# Stepwise mutation of a minibinder against the methyltransferase MSMEI_2290

The target is the bacterial S-adenosylmethionine-dependent methyltransferase MSMEI_2290.

Target sequence: MTELNLETPDCPLCGSPERKQLYPPRNGKPFGVCACEKCGLAYLAPRLPEQEMLSLYQDDDYFGRDDGEGYTNYSEQEDALRRTFRRVLGHLAGQGRTGGSLLEIGCGFGYLLDEAKPYFERRCGTDYSANAVRSARQMATEVWQGGIDAVPESEQFDCVIATHVVEHVYHPRAFVEALARRLKPGGSMLVAAPDFGSFWRKLMGNRWPSFKFPEHVLYFDGDSLSRLMEQSGLSSVQVVPYDHAFPLPLIASKFGIGLPSSLGRHSLWLPATTIACVGVNHAGA

Starting minibinder: MYYDFFDDFDDEFIRLIKKLAEMFSNPDLQEEFDRFLDSLGMNESDIEEFKRFLRPLLDVMNGA

In silico complex, binder last:
């Protein structure tokens, strides 16, 4: 058995070394979750050093589907993802946070960017997966392979969205600050991640599905995500709804019930799986 | 990547939800249901959010 190289970092948000254990390592796995005693952020400790985590992304095609099917698991859920994104985009529109240009960090196959057509004239994305980028380019104005550094420096946006990215980021303040520098004055940023404050975690404890080790290194709730965005130069930060559509036949099958596939046009809406915050760049105002 | 929660329903989660749905559907168990959720640290808002999920799920489970 190969021993993992592990580290126990200071708080990734505030730097404090003071932590309390919330979920100790168990089931023969070395990773645990602690909370910062100064600022309250929950984070993975022990965790892999960043360089070792990057090596796993390069050597493991699991996220990119190396079995030749690429997007198969997500294409079966495509309609549900699109329904989810339409609702999220509708909330932004209701707040007056649409129009102009959009950048999505971690755009995947581009379904959000495709659904964004009624709301944004220019719809751009980034993703590290070559398969995802190829798909997203059919759905968006422009897509760059990589992260924010792959976006030409001249590009500025009215809206930046990062869904299910920040929990993987070893330097969350630097990440959000880099995104904020790409916002036009008055522009908005939406950041969403698994909700550590969720009743789902309270209900399931150690079995909460969003405990994904080693890749989920941060565990945000509404307070900690808001604080991250505020400390990174955003203001007027608000928690916003982010419910997920779950197709009826798919959820029914999880409970041992066969429903006709024609009912797949209907969804059960899962609340509280995701914490989402919107902040505004008031600089230059 | 995509939504982690959607792909991670395991058998243990399903069994827990089935049991809670059965308690929720039984009028005689409502106080026990609420008390159990409260004991997990769920506040009133959490419990109402969970009930909002359970109502349509019960319709699916009962064939409605």
């Amino acid at each position: 058995m190969t021993e993992l190289n592990l580290e126990t970092p200071d708080c990734p948000l505030c730097g404090s070394p003071e932590r309390k254990q919330l979920y100790p390592p168990r089931n023969g796995k070395p990773f645990g979750v602690c909370a910062c005693e100064k600022c309250g952020l929950a984070y993975l400790a022990p965790r892999l050093p960043e360089q070792e985590m990057l090596s796993l992304y390069q050597d493991d095609d699991y996220f990119g589907r190396d079995d030749g099917e690429g997007y198969t698991n997500y294409s079966e859920q495509e309609d549900a993802l699109r329904r989810t994104f339409r609702r999220v985009l509708g909330h932004l529109a209701g707040q007056g946070r649409t129009g102009g240009s959009l950048l999505e960090i971690g755009c995947g196959f581009g379904y959000l960017l495709d659904e964004a057509k009624p709301y944004f004239e220019r719809r751009c994305g980034t993703d590290y997966s070559a398969n995802a980028v190829r798909s997203a380019r059919q759905m968006a104005t422009e897509v760059w392979q990589g992260g924010i550094d792959a976006v030409p420096e001249s590009e500025q946006f009215d809206c930046v969205i990062a869904t299910h990215v920040v929990e993987h980021v070893y330097h969350p303040r630097a990440f959000v600050e880099a995104l904020a520098r790409r916002l036009k004055p008055g522009g908005s940023m939406l950041v969403a991640a698994p909700d550590f404050g969720s009743f789902w975690r309270k209900l399931m404890g150690n079995r909460w599905p969003s405990f994904k080790f080693p890749e989920h290194v941060l565990y945000f709730d509404g307070d900690s995500l808001s604080r991250l965005m505020e400390q990174s130069g955003l203001s007027s930060v608000q928690v916003v709804p982010y419910d997920h559509a779950f197709p009826l036949p798919l959820i029914a099958s999880k409970f041992g019930i066969g429903l006709p596939s024609s009912l797949g046009r209907h969804s059960l809406w899962l609340p509280a799986t995701t914490i989402a915050c919107v902040g505004v760049n008031h600089a230059g105002a | 990547m995509y939504y982690d929660f959607f792909d991670d329903f395991d058998d243990e989660f399903i069994r827990l939800i089935k049991k809670l749905a059965e308690m929720f559907s039984n009028p005689d168990l409502q106080e026990e249901f609420d008390r159990f959720l409260d004991s997990l640290g769920m506040n009133e808002s959490d419990i109402e959010e969970f009930k909002r999920f359970l109502r349509p799920l019960l319709d699916v489970m009962n064939g409605a």

All structures and effects on binding described here are computed predictions, not measurements.

## 1. E12D + P56F

With E12D + P56F, the modelled interaction gets weaker. In the binder's fourth helix, Phe56 extends proline's contact with target Leu268 to Leu248, Ile251, Ala252 and Leu259, while Asp12 in the second helix settles against target Arg207. However, the pose shifts, and binder Lys18 and Gly41 lose their hydrogen bonds to the target, which may outweigh the added hydrophobic contact. The starting design remains the running best.

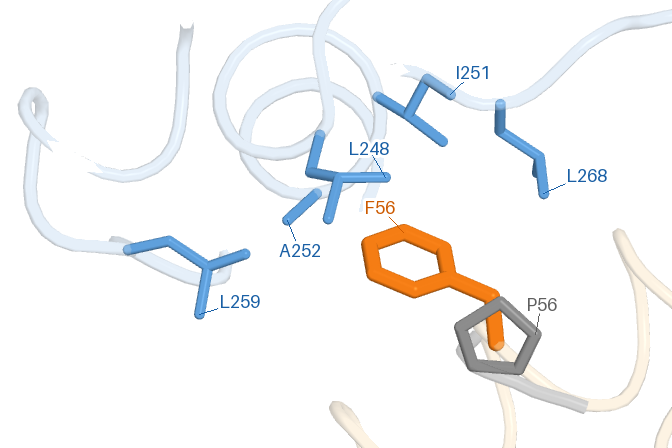
P56F near target Leu248, Ile251, Ala252, Leu259 and Leu268, with the old side chain in gray, the new one in orange and target residues in blue. In every panel, a dashed line is a polar contact in that particular model; some don't hold up in repeat predictions, and the text doesn't count them.

## 2. F6L

F6L improves the modelled interface. Phe6, in the binder's first helix, touches only target Phe246. Leucine keeps that contact, adds Leu250 and Ile251, and hydrogen-bonds through its backbone to target Lys254. The smaller, branched side chain probably fits this hydrophobic patch better than a rigid ring. F6L is carried forward into the running best.

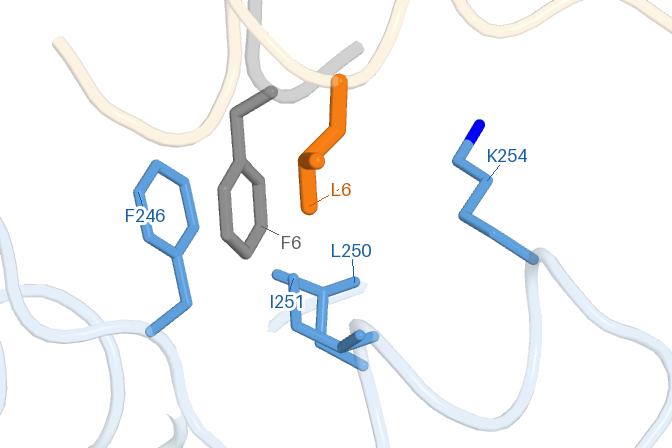
F6L with target Phe246, Leu250, Ile251 and Lys254.

## 3. Y2F + F53Y

The modelled interaction becomes much weaker with Y2F + F53Y, and the pair is dropped. Binder residue 2 leaves target Gln77 and Ala80 for His244 while staying against Phe246. In the fourth helix, Tyr53 retains the contacts of Phe53 with target Trp200, Leu268, Leu270 and Pro271. A hydroxyl may be costly in such nonpolar surroundings, although its effect cannot be separated from that of Y2F.

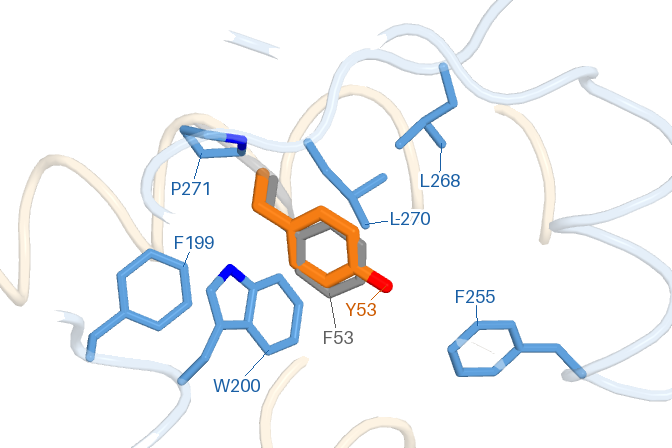
F53Y among target Phe199, Trp200, Leu268, Leu270 and Pro271.

## 4. F5N + K18M

F5N + K18M makes the modelled interface deteriorate sharply. Binder Phe5 lies against target Trp200, Pro209, Leu270 and Thr273, whereas the polar Asn5 hydrogen-bonds to target His244 in a shifted pose. Binder Met18 still touches target Phe255 but cannot reproduce lysine's hydrogen bond to that residue's backbone. Either loss could contribute, and neither mutation is kept.

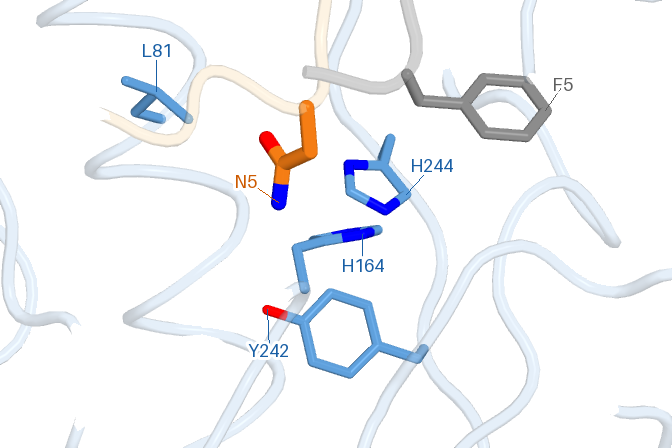
F5N with target Leu81, His164, Tyr242 and His244.

## 5. M42Y + L57N

Under M42Y + L57N, the modelled interaction is far weaker, and the binder cannot be placed reliably. In the running best, which is unchanged, loop residue Met42 covers target Phe199, Lys202 and Leu203, and Leu57 meets target Phe255. A bulky ring at the first site or a polar amide at the second could disrupt this packing, but the new contacts are unknown.

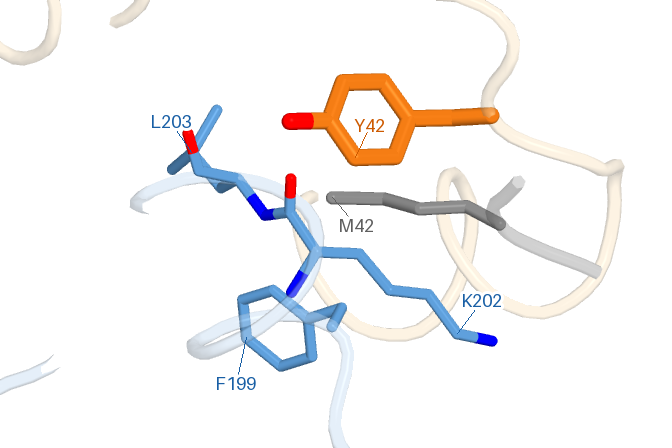
M42Y beside target Phe199, Lys202 and Leu203.

## 6. L20N + F53I

L20N + F53I causes a large deterioration of the modelled interface, leaving no trustworthy pose, and is discarded. Isoleucine lacks the broad ring that binder Phe53 sets against target Trp200, Leu268, Leu270 and Pro271. Binder Leu20 only grazes target Leu203, so any harm from asparagine might instead arise within the binder's own fold.

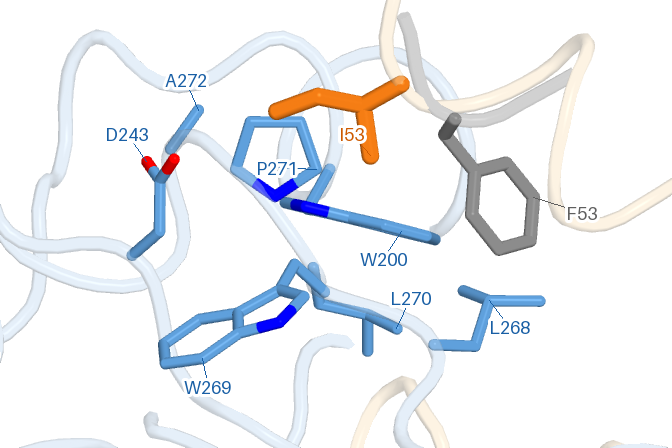
F53I laid onto the earlier pose, near target Trp200, Leu268, Leu270 and Pro271.

## 7. D4E + M42S

With D4E + M42S, the modelled interaction gets much weaker. The longer binder Glu4 reaches target Lys212 more fully than aspartate does, but the small, polar Ser42 makes no stable contact where methionine covered target Phe199, Lys202 and Leu203. The pose shifts, and binder Phe5 leaves target Trp200 and Pro209. Losing methionine's packing is the likelier cause, and the running best stands.

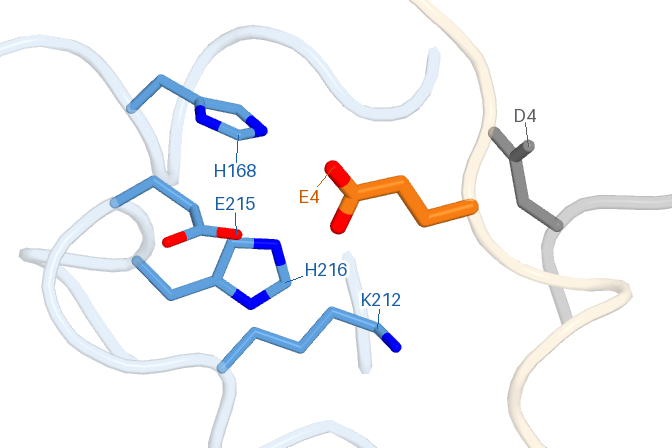
D4E with target His168, Lys212, Glu215 and His216.

## 8. F5V + L57F

The modelled interface deteriorates greatly with F5V + L57F, so neither is retained. In a shifted pose, binder Val5 touches target Pro247 instead of the Trp200 patch, and Phe57 trades target Phe255 for Phe246 and Leu268. Binder Phe9 also loses target Trp200 and Met204. Both replacements are hydrophobic, which suggests that shape matters as well as chemistry.

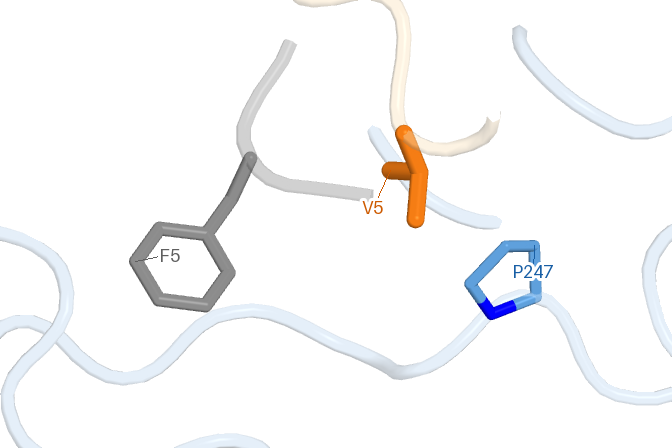
F5V beside target Pro247.

## 9. E12M + F53Y

E12M + F53Y leaves the modelled interaction far weaker, with no dependable pose, and is set aside. Neutral methionine cannot maintain the salt bridge from binder Glu12 to target Arg207. Tyrosine again brings a hydroxyl to the nonpolar site of Phe53; its presence in step 3 too casts suspicion on it without isolating its effect.

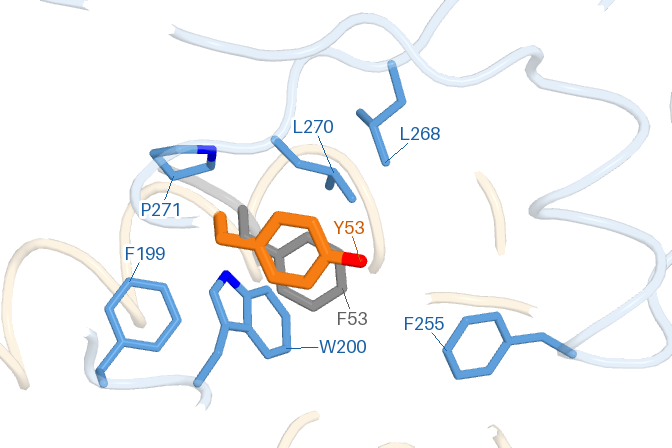
F53Y with target Phe199, Trp200, Phe255, Leu268, Leu270 and Pro271.

## 10. M1Q + K18M

M1Q + K18M substantially weakens the modelled interaction and is not kept. The pose shifts, and the binder's first residue exchanges packing against target His244 for glancing contacts around His164. Binder Met18 loses both the packing and the backbone hydrogen bond at target Phe255, merely brushing Ile257. As in step 4, removing lysine's hydrogen-bond donor may loosen the second helix.

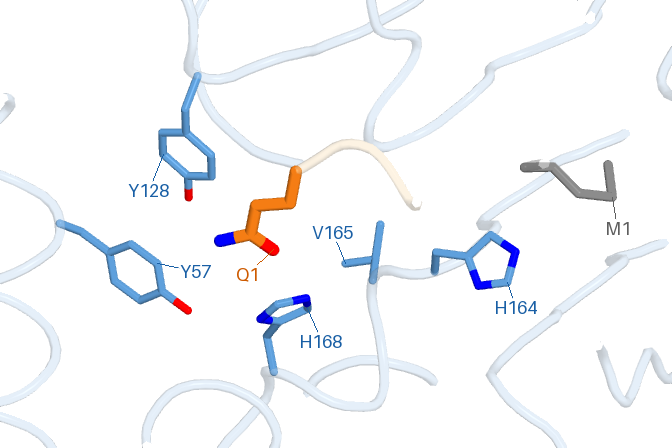
M1Q near target Tyr57, Tyr128, His164, Val165 and His168.

## 11. Y2S + F5G

The modelled interface deteriorates with Y2S + F5G, and the running best is unchanged. Both rings disappear from the binder's first helix: Ser2 gives up packing against target Gln77, Ala80 and Phe246, and Gly5 only skims target Phe246. As the pose shifts, binder Phe9 loses target Trp200 and Met204, so the cost may come partly from displaced neighbours.

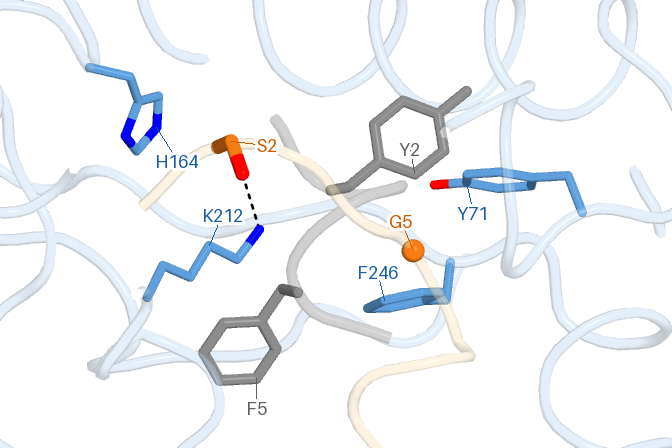
Y2S + F5G with target Tyr71, His164, Lys212 and Phe246.

## 12. Y3T

Y3T leaves the modelled interaction essentially unchanged and is not adopted. Binder Tyr3 has only light contacts with target Tyr71, Gln77 and Phe246, while threonine rests against Gln77. The ring appears to contribute little.

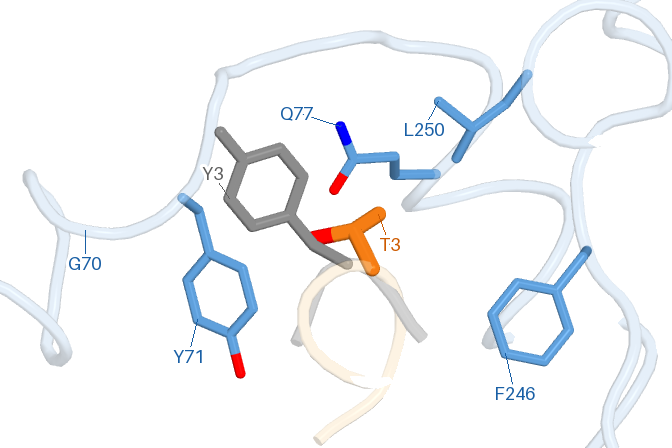
Y3T near target Tyr71, Gln77 and Phe246.

## 13. Y2D + F13S

With Y2D + F13S, the modelled interaction gets stronger, and both mutations join F6L in the running best. Binder Asp2 surrenders tyrosine's packing and just brushes target His164. In the second helix, Ser13 loses target Trp200 and Leu203, keeps Met204 and gains a hydrogen bond to Arg207. Binder Asp8 now forms a salt bridge with target Lys212, Phe9 reaches target Pro209, and the backbone hydrogen bond to target Lys254 passes from Leu6 to Asp7. The new polar contacts may more than repay the lost rings, but neither mutation can be credited alone.

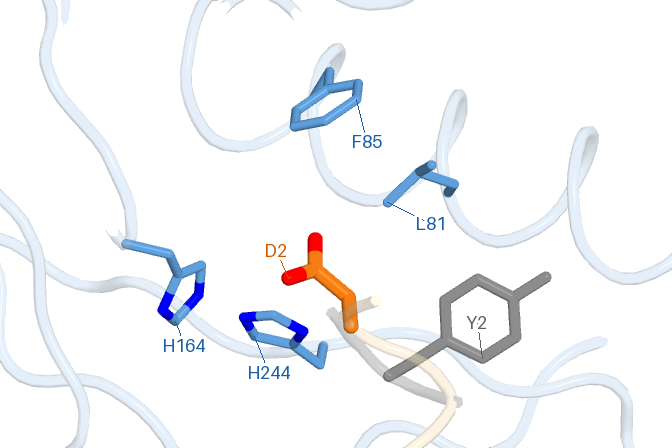
Y2D with target Leu81, Phe85, His164 and His244.

## 14. F9Y

F9Y weakens the modelled interaction and is dropped. This binder loop residue keeps its contacts with target Trp200, Met204 and Pro209 and gains a backbone hydrogen bond to target Lys254, although binder Leu6 loses its contact with that lysine. The contacts do not clearly explain the result; burying a hydroxyl among nonpolar groups is one possible cost.

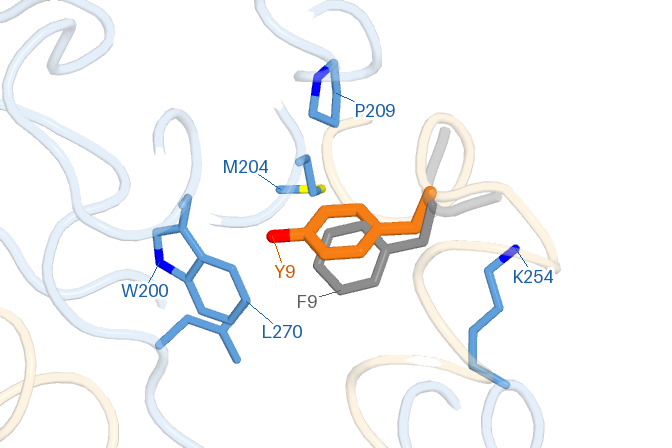
F9Y among target Trp200, Met204, Pro209, Lys254 and Leu270.

## 15. F5G + D8S

The modelled interface holds about steady with F5G + D8S, and the running best stays as it is. Binder Gly5 forfeits the ring's packing around target Trp200, and Ser8 keeps target Pro209 but loses the salt bridge to Lys212. New contacts may compensate: binder Asp4 hydrogen-bonds to target Ser210, the Phe9 backbone bonds to target Lys254, and Ile17 reaches target Trp200. Despite its broad contacts, Phe5 appears dispensable in this combination.

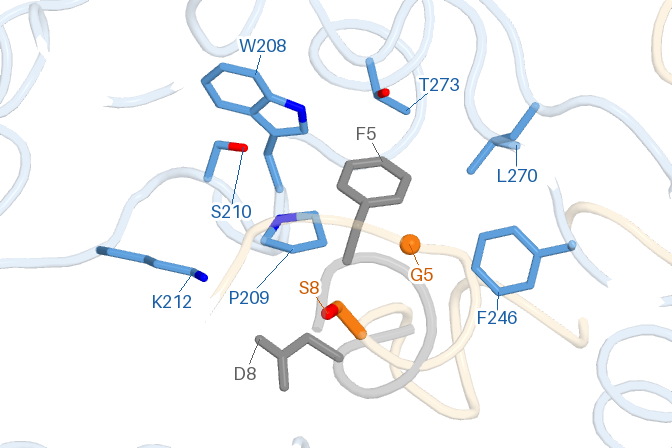
F5G + D8S with target Pro209, Ser210, Lys212, Phe246, Leu270 and Thr273.

## 16. D10A + M42P

D10A + M42P brings a steep deterioration of the modelled interface and leaves the pose uncertain. Alanine removes the salt bridge from binder Asp10 to target Arg207. Proline constrains the loop at binder position 42 and lacks methionine's reach across target Phe199, Lys202 and Leu203. Either could be responsible, and neither is kept.

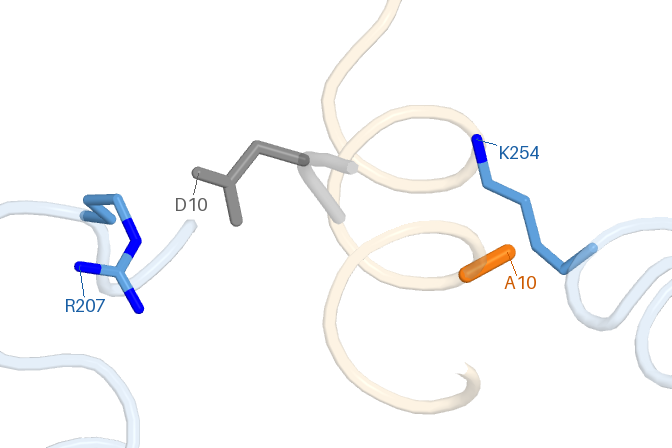
D10A laid onto the earlier pose, with target Arg207 and Lys254.

## 17. D4E

D4E alone makes no appreciable difference to the modelled interaction and is not carried forward. Glutamate turns a glancing contact with target Lys212 into a salt bridge, perhaps a redundant one because binder Asp8 already pairs with that lysine. This points toward M42S as the cause in step 7, although the background differs.

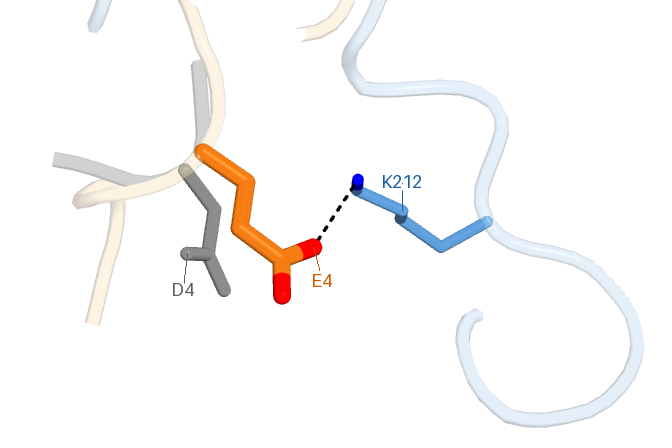
D4E beside target Lys212.

## Final design and what the predictions favor

The overall best design carries Y2D + F6L + F13S. Its modelled interaction is stronger than that of the starting design, and its interface is predicted with confidence.

Final sequence: MDYDFLDDFDDESIRLIKKLAEMFSNPDLQEEFDRFLDSLGMNESDIEEFKRFLRPLLDVMNGA

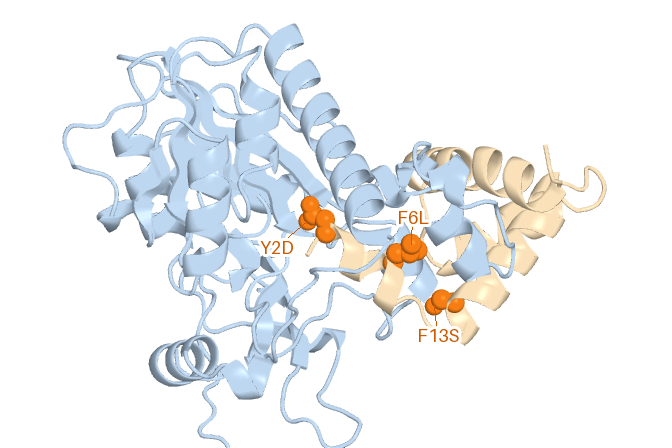
The final complex, with the target in pale blue, the binder in pale orange and the side chains changed from the start as orange spheres.

The predictions favor well-fitted hydrophobic side chains across the target's nonpolar surface. The clearest preferences, from single mutations, are for leucine over phenylalanine at binder position 6, against target Phe246, Leu250 and Ile251, and for phenylalanine over tyrosine at position 9, against target Trp200, Met204 and Pro209. Paired mutations suggest keeping binder Phe53 against target Trp200 and Leu270, Met42 against target Phe199 and Leu203, and Leu57 against target Phe255.

Around this core, the predictions favor polar partners: binder Asp10, Glu12 and Ser13 for target Arg207, and Lys18 for the backbone of target Phe255, though this evidence also comes from pairs. Binder positions 3 and 4 tolerate the changes tried, and the rings at 2, 5 and 13 can be given up in some combinations. The changes to avoid are those that add hydroxyls to the phenylalanines at 9 and 53, replace Met42, strip the charges facing Arg207 and Phe255, or gain local contact at the price of shifting the pose.